# Mutations in an antibody Fv designed against a bacterial SnoaL-like domain-containing protein

Target, a SnoaL-like domain-containing protein (residues unprefixed): MDDYTALDPFFDVIRRGLDGLVDGDHFFDFFADDAVTEYVVTVPGYPRQVDSRAALMDLYRPYGDTIRLTGADDLRVHHDREQGVVVLEYRCHGKLVATGAPYQNRFVSIITIQDRKIVHWRDYLDSLAVVTALGS

Starting Fv (heavy chain H:, light chain L:, each numbered sequentially): VH: EVQLVQSGAEVKKPGESLKISCKGSGYTSNVYWIGWVRQMPGKGLEWMGIISISDGDTRYSPSFQGQVTISADKSISTAYLQWSSLKASDTAMYYCARGGGFNFLDSRLSYWGQGTLVTVSS VL: QSVLTQPPSVSGAPGQRVTISCTGSSSNTGKVVLVHWYQQLPGTAPKLLIYGNNLRASGVPDRFSGSKSGTSASLAITGLQSEDEADYYCQSLLLDSFIAVFGGGTKLTVL

Predicted structure:
């Protein structure tokens, strides 16, 4: 079975940020089947976007082979109720599995919700933080 | 369960064009990368480039930039390697492999095709 | 351009331990972090053996192991068997260009 537990701090901070706005028990359940996830800035090793919940699950499936998250914090929520858009700011903390090197990043996620499901996710993060961690 | 099946061996003359294929099966989605690797007779492995099947994003090794074209058709889970004008020095075995791409900077090549032998001679 | 350096050959007797080194550049432009290892048996396609420095691919016996210290990675094979006779390649991603490179390969001979 797939093991996504390396992402639990991220899943938890998103659950808190979207509290009351989405249906489902687990992070992936919040997504519509055909939800689009877009990586607006260059993320080394990632595609520019994925076009379904299943594709997002595939993208994240091997995450724990490389990075294990240990915490997420500094959550800020901005909600445009009229447009159904939520903007989340947050940090994630973790380490590289192979080296133990610390990893920290900051995110802005722009999330469009329709009918209590995520239909579009636009992600911004610090790509230099990724390269710096891998270079250590 | 994941399988990569490459097109058959080719015998060509210098100056001819060629397009070889790599068809994948056993995937649940189109979120993966296909890499191409050259192995000249009696030599080691050379990484040529990689393509994201889902969005067509392509990266080339400097040695192969402008020498080949990597492309994909995600509707049939197929990647291609193409030459517009073959040289005798293109004689080699060409492998496709499923690239890393699934976690940040993981460049591993987990599944490999059987190889396509390309022979270019007068 | 960064080069991953492997010895051209290594040898050992059945039951012995051998190691194969893979050394990259220490410069920022050629720094190598995650190293993968492939086995290529004669006349066959390469097969992933070790990934992420020290993780074994599915079905790979635990007598194969990987490690990395600084710019140098190592593949160790214990309890050497005749079927281990093959070419072994290391491979990594160059951080400055996000392209992959293979080492030159190491021919393992079992005496």

All structures and binding changes described here are computational predictions, and none has been confirmed by measurement.

## Variant 1

The predicted binding outlook for H:Asn103Phe, L:Ile99Thr and L:Ala100Ile is positive relative to the starting design. In CDR-H3, H:Asn103 hydrogen-bonds to Pro62 and Thr66, whereas H:Phe103 makes a backbone-to-backbone hydrogen bond with Gly45. H:Phe102 gains packing against Tyr39 and Pro47, and H:Phe104 takes over Val131 from L:Phe98, suggesting that the loop seats its aromatic rings better. Neither mutated CDR-L3 residue contacts the target steadily, but their effects cannot be separated out. All three mutations enter the baseline.

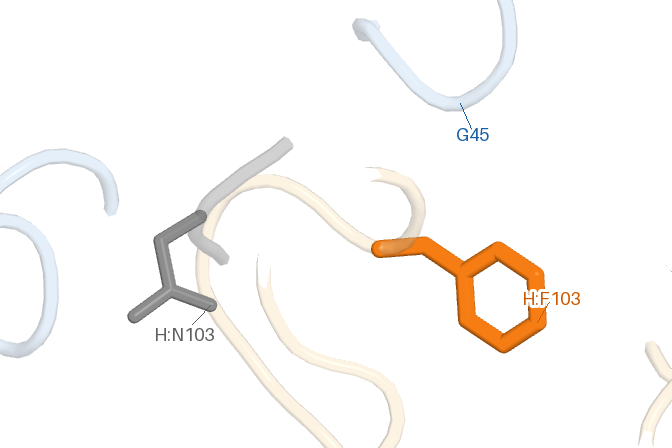
H:Asn103Phe near target Gly45, with the old binder laid onto the new pose (old side chain gray, new orange, target blue). In every panel, a dashed line is a polar contact in that particular model; the text follows the consensus of the predictions, so the two can differ.

## Variant 2

Carrying H:Phe102Gly, H:Phe103Pro and H:Leu105Gly, the binder is predicted to bind less well than the baseline. H:Phe102 lies against Tyr39, Tyr46, Pro47, Leu59, Tyr60 and Tyr63, and H:Leu105 against Tyr63, Ile67 and Leu134; the glycines only graze the target. The pose shifts, and H:Pro103 meets Tyr63, Thr66 and Ile67 instead of bonding to Gly45. Lost hydrophobic burial is a plausible cause.

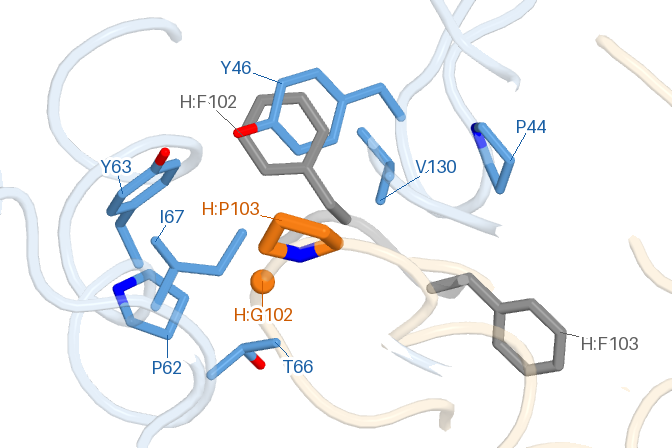
H:Phe102Gly and H:Phe103Pro with target residues including Tyr46, Tyr63, Thr66 and Ile67.

## Variant 3

Against the baseline, H:Leu105Asp with H:Asp106Asn lowers predicted affinity. H:Asn106 removes a like charge near Asp65, but H:Asp105 exchanges the leucine's hydrophobic contacts and backbone hydrogen bond to Thr66 for contact with Pro62. The cost of a carboxylate at a nonpolar site probably outweighs any relief of repulsion.

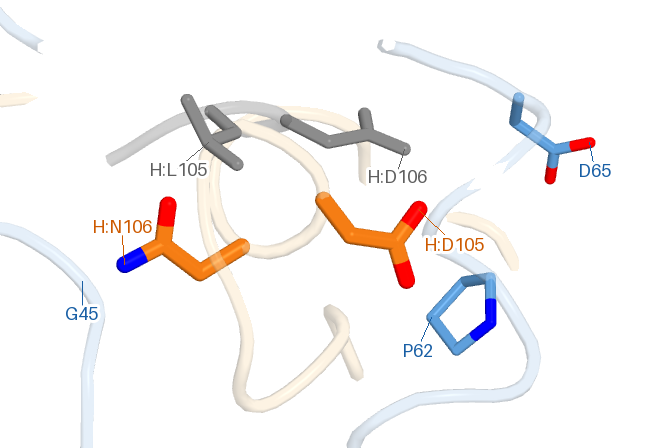
H:Leu105Asp and H:Asp106Asn near target Gly45, Pro62 and Asp65, with the old binder laid onto the new pose.

## Variant 4

Taken together, H:Gly99Ala and L:Val32Ile appear to favor binding in the model. Neither position, in CDR-H3 and CDR-L1 respectively, holds a steady target contact before or after. Elsewhere, H:Val31 moves from Ala55 and Leu59 to Pro47, L:Phe98 gains Gly45, and H:Leu105 loses Ile67. These exchanges do not clearly explain the gain, which may reflect loop conformation. Both mutations join the baseline.

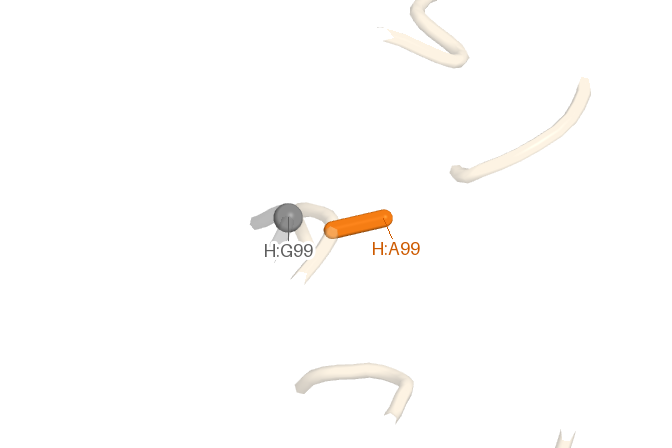
H:Gly99Ala, with no target residue close enough to be drawn.

## Variant 5

For H:Val31Arg, H:Asp55Gln and L:Tyr51His, the computed binding outlook is strongly negative. No reliable complex emerges. In the baseline, H:Val31 in CDR-H1 rests on Pro47 and Val50, H:Asp55 in CDR-H2 hydrogen-bonds to the Arg48 backbone, and framework L:Tyr51 lies against Asp65. A long, charged arginine may suit the valine's nonpolar site poorly, though any of the mutations could be responsible.

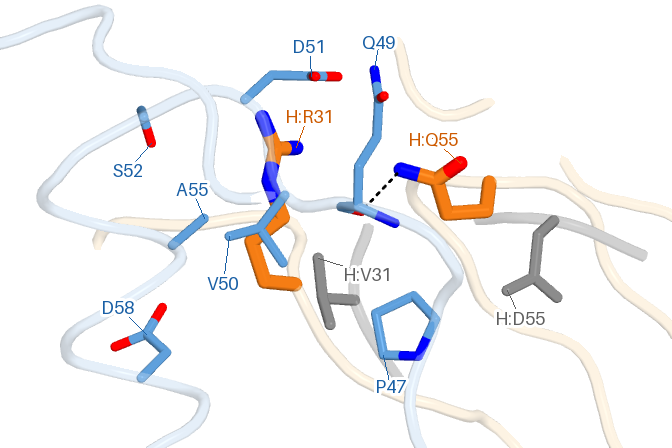
H:Val31Arg and H:Asp55Gln with target residues including Pro47, Val50, Ala55 and Asp58.

## Variant 6

With H:Phe102Tyr, H:Leu105Gln and L:Val33Phe, the binder is severely impaired in predicted binding relative to the baseline. Its placement becomes uncertain. Both heavy-chain mutations add polar groups at largely hydrophobic sites, which may hinder burial, while L:Phe33 adds bulk where valine only skims Leu96, Thr99 and Leu134.

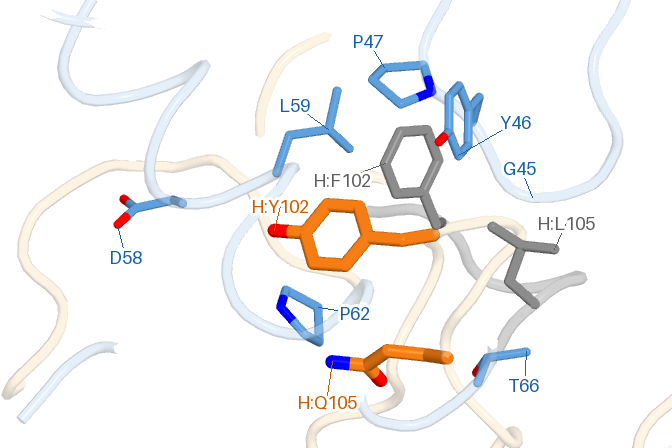
H:Phe102Tyr and H:Leu105Gln with target residues including Tyr46, Pro47, Leu59 and Thr66.

## Variant 7

Relative to the baseline, H:Ser29Ile with H:Arg108Phe sharply lowers computed affinity. The model finds no dependable binding mode. Phenylalanine cannot reproduce the salt bridge from H:Arg108 in CDR-H3 to Asp65, and isoleucine may crowd Ala55, against which the small H:Ser29 sits.

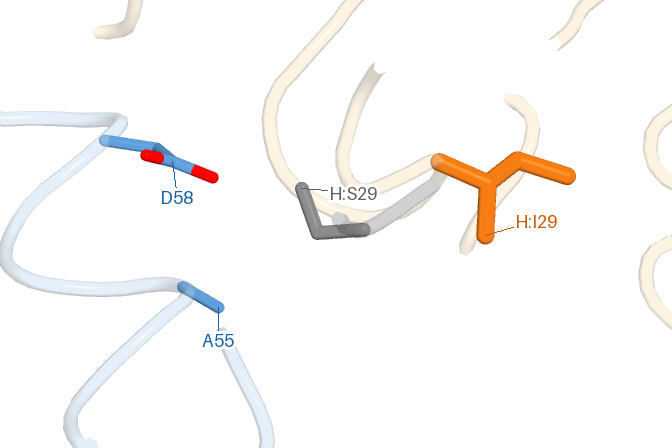
H:Ser29Ile beside target Ala55 and Asp58.

## Variant 8

As a pair, H:Ser110Ala and L:Val33Gln are predicted to favor binding. Where L:Val33 makes only glancing contact, L:Gln33 lies against Leu134 and hydrogen-bonds to its backbone. The longer, polar side chain plausibly explains the gain, although H:Ala110, which has no steady target contact, could act indirectly. The H:Leu105 backbone bond to Thr66 and the L:Phe98 contact with Gly45 are lost. Both mutations are carried into the baseline.

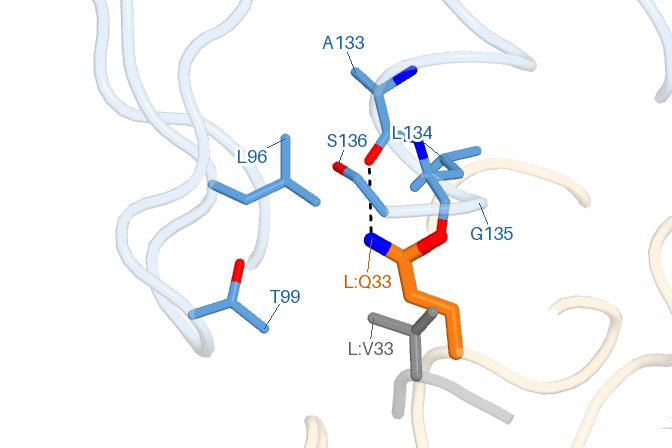
L:Val33Gln with target residues including Leu96, Thr99, Leu134 and Gly135.

## Variant 9

The modelled binding outlook for H:Phe104Met, H:Arg108Thr and L:Phe98Tyr is far poorer than for the baseline. The Fv cannot be placed with confidence. The mutations remove the H:Phe104 ring from Pro44, Val131 and Leu134, eliminate the charge that pairs with Asp65, and add a hydroxyl to the light-chain ring on Pro44. Each could contribute.

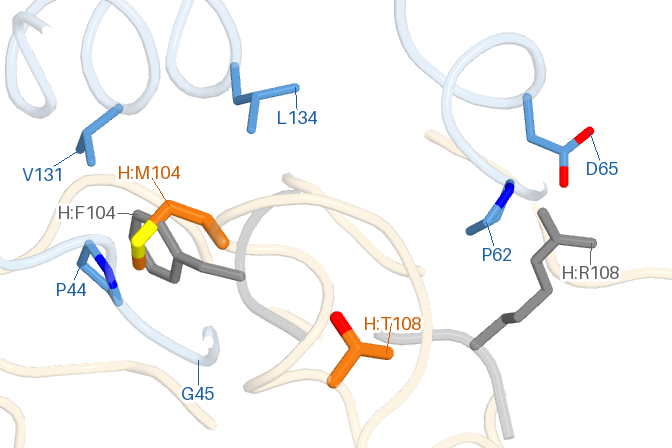
H:Phe104Met and H:Arg108Thr with target residues including Pro44, Asp65, Val131 and Leu134.

## Variant 10

Carrying H:Asp106Pro and L:Gln33Val, the binder is expected to bind far more weakly than the baseline. No trustworthy pose results. The reversion removes the side chain that bonds to the Leu134 backbone, but earlier baselines dock with valine there. Proline may therefore be the larger problem, perhaps distorting CDR-H3 even though H:Asp106 only brushes Thr66.

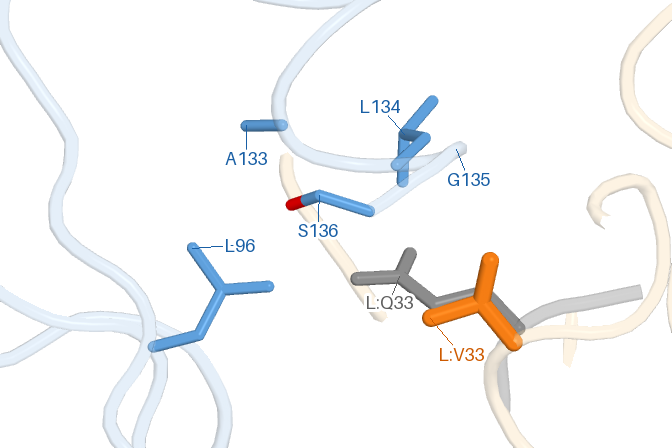
L:Gln33Val with target residues including Ala133, Leu134 and Gly135.

## Variant 11

Compared with the baseline, H:Thr28Leu with H:Leu105Thr greatly lowers predicted affinity. H:Leu28 loses the threonine's hydrogen bond to Asp58 and scarcely reaches the target. The shorter H:Thr105 keeps Leu134 but loses Tyr46 and Tyr63. Both losses probably matter, and new contact between L:Gln33 and Gly135 does not compensate.

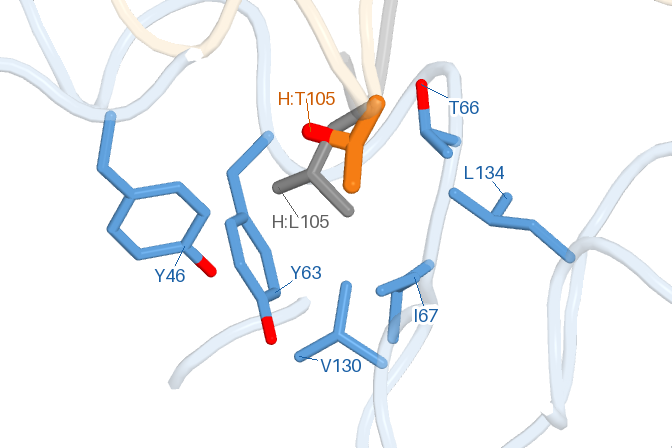
H:Leu105Thr with target residues including Tyr46, Tyr63 and Leu134.

## Variant 12

Taken together, H:Asp55Pro and H:Leu105Gly appear to strongly disfavor binding in the model. The complex is too uncertain to interpret. Proline lacks the side-chain group that bonds to the Arg48 backbone, and glycine leaves nothing to fill the space among Tyr46, Tyr63 and Leu134, so both anchors are presumably weakened.

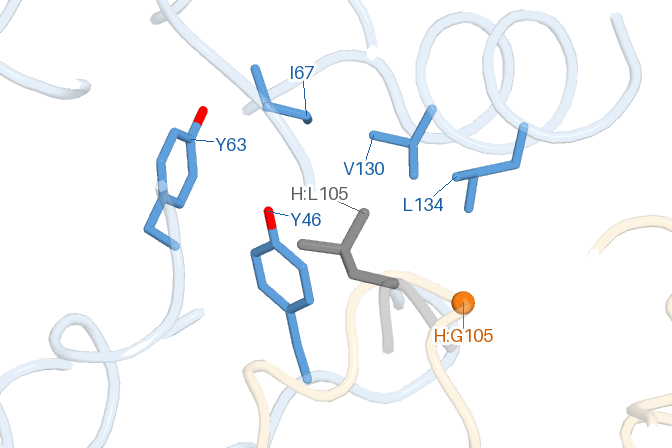
H:Leu105Gly with target Tyr46, Tyr63, Ile67, Val130 and Leu134.

## Variant 13

For H:Phe102Val with L:Gly52Asp, the predicted binding outlook is strongly negative. No convincing docking is obtained. Valine is probably too short to span the tyrosine-rich site of H:Phe102, while L:Asp52 introduces bulk and charge where CDR-L2 passes close to Ala98.

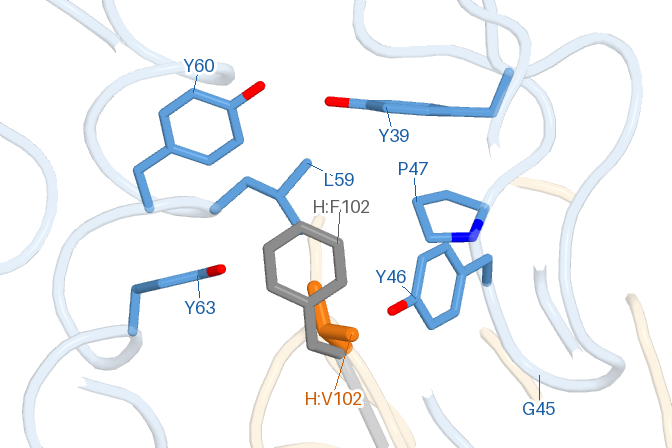
H:Phe102Val with target residues including Tyr39, Tyr46, Tyr60 and Tyr63.

## Variant 14

Bearing H:Phe102Tyr, L:Tyr51Asp and L:Gly52Thr, the binder falls far below the baseline in computed binding. Its position on the target is unresolved. L:Asp51 replaces a ring lying against Asp65 with a potentially repulsive charge. As in variant 6, the H:Tyr102 hydroxyl may be hard to accommodate, although neither variant isolates it.

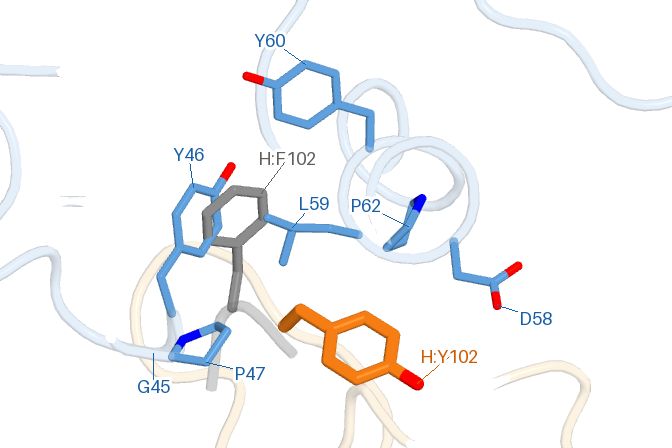
H:Phe102Tyr with target residues including Tyr46, Pro47, Leu59 and Tyr60.

## Variant 15

Against the baseline, H:Phe104Asn with H:Leu105Trp sharply reduces modelled affinity. H:Asn104 gives up Pro44, Val131 and Leu134 and merely grazes Gly45. H:Trp105 reaches Tyr46, Ile67, Val130 and Leu134 but loses Tyr63. The H:Phe103 bond to Gly45 and the L:Tyr51 contact with Asp65 also disappear, suggesting that extra bulk at one position cannot replace the neighboring ring.

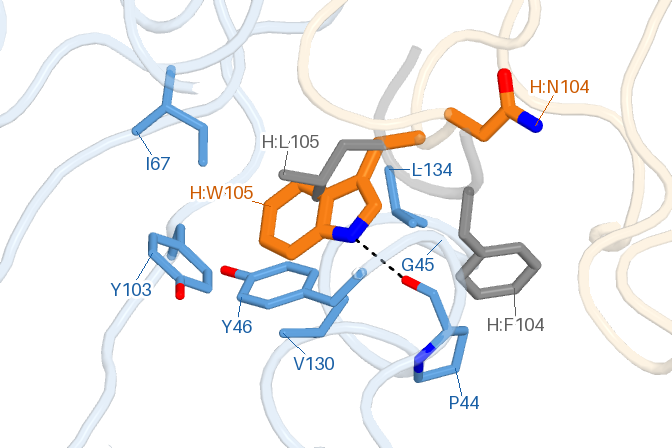
H:Leu105Trp and H:Phe104Asn with target residues including Pro44, Tyr46, Ile67 and Leu134.

## Variant 16

In combination, H:Arg108His, L:Gly30His and L:Asn54Trp are predicted to disfavor binding heavily. Neither histidine contacts the target steadily, so the Asp65 salt bridge is lost. L:Trp54 gains packing and a hydrogen bond to the backbone at Ala98, as L:Gln33 does at Gly135. These peripheral additions seem unable to replace the charge pair, consistent with variants 7 and 9.

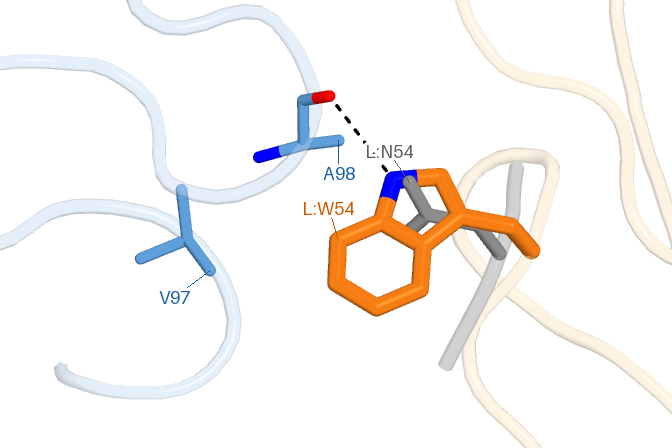
L:Asn54Trp beside target Val97 and Ala98.

## Variant 17

The computed binding outlook for H:Val31Met with H:Asp106Gln is strongly negative. H:Met31 keeps Pro47 and Val50 and adds Ala55 and Leu59, H:Gln106 meets Pro62, and H:Leu105 regains its backbone bond to Thr66. The contacts increase and do not explain the result.

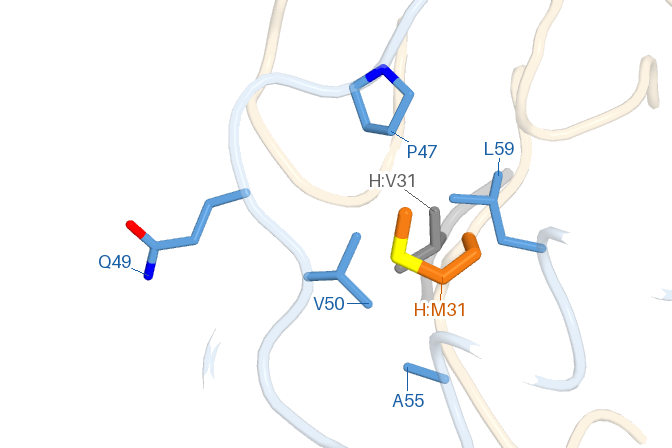
H:Val31Met with target Pro47, Gln49, Val50, Ala55 and Leu59.

## Final design and target preferences

Variant 8 is the best design, combining H:Gly99Ala, H:Asn103Phe, H:Ser110Ala, L:Val32Ile, L:Val33Gln, L:Ile99Thr and L:Ala100Ile. Its predicted binding is far better than that of the starting design, and its interface is modelled with moderate confidence.

Final sequence: VH: EVQLVQSGAEVKKPGESLKISCKGSGYTSNVYWIGWVRQMPGKGLEWMGIISISDGDTRYSPSFQGQVTISADKSISTAYLQWSSLKASDTAMYYCARAGGFFFLDSRLAYWGQGTLVTVSS VL: QSVLTQPPSVSGAPGQRVTISCTGSSSNTGKIQLVHWYQQLPGTAPKLLIYGNNLRASGVPDRFSGSKSGTSASLAITGLQSEDEADYYCQSLLLDSFTIVFGGGTKLTVL

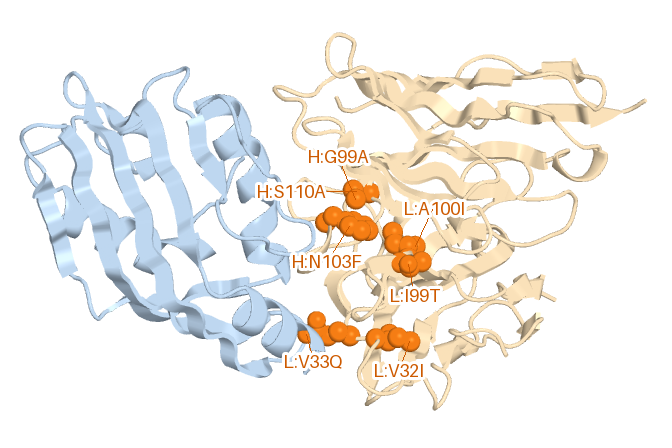
The whole final complex, with the target pale blue, the binder pale orange and side chains that differ from the start as orange spheres.

The predictions favor a hydrophobic CDR-H3 at the center of the interface. H:Phe102 fills the site formed by Tyr39, Tyr46, Pro47, Leu59, Tyr60 and Tyr63, and the H:Phe103 backbone bonds to Gly45. H:Phe104 covers Pro44, Val131 and Leu134, while the medium-sized aliphatic H:Leu105 spans Tyr46, Tyr63 and Leu134.

Around this core, they favor a positive charge at H:Arg108 for Asp65 and polar side chains for hydrogen bonding: H:Thr28 and H:Ser29 to Asp58, H:Asp55 to the Arg48 backbone, and L:Gln33 to the Leu134 backbone. H:Val31, H:Trp33, L:Tyr51, L:Leu95 and L:Phe98 supply further aliphatic and aromatic packing.

Because every variant combines mutations, preferences at single positions remain inferences. The predictions argue against smaller or more polar residues at H:Phe102, H:Phe104 and H:Leu105, against proline in this loop, and against replacing H:Arg108. Adding peripheral contacts with larger side chains does not by itself ensure better predicted binding.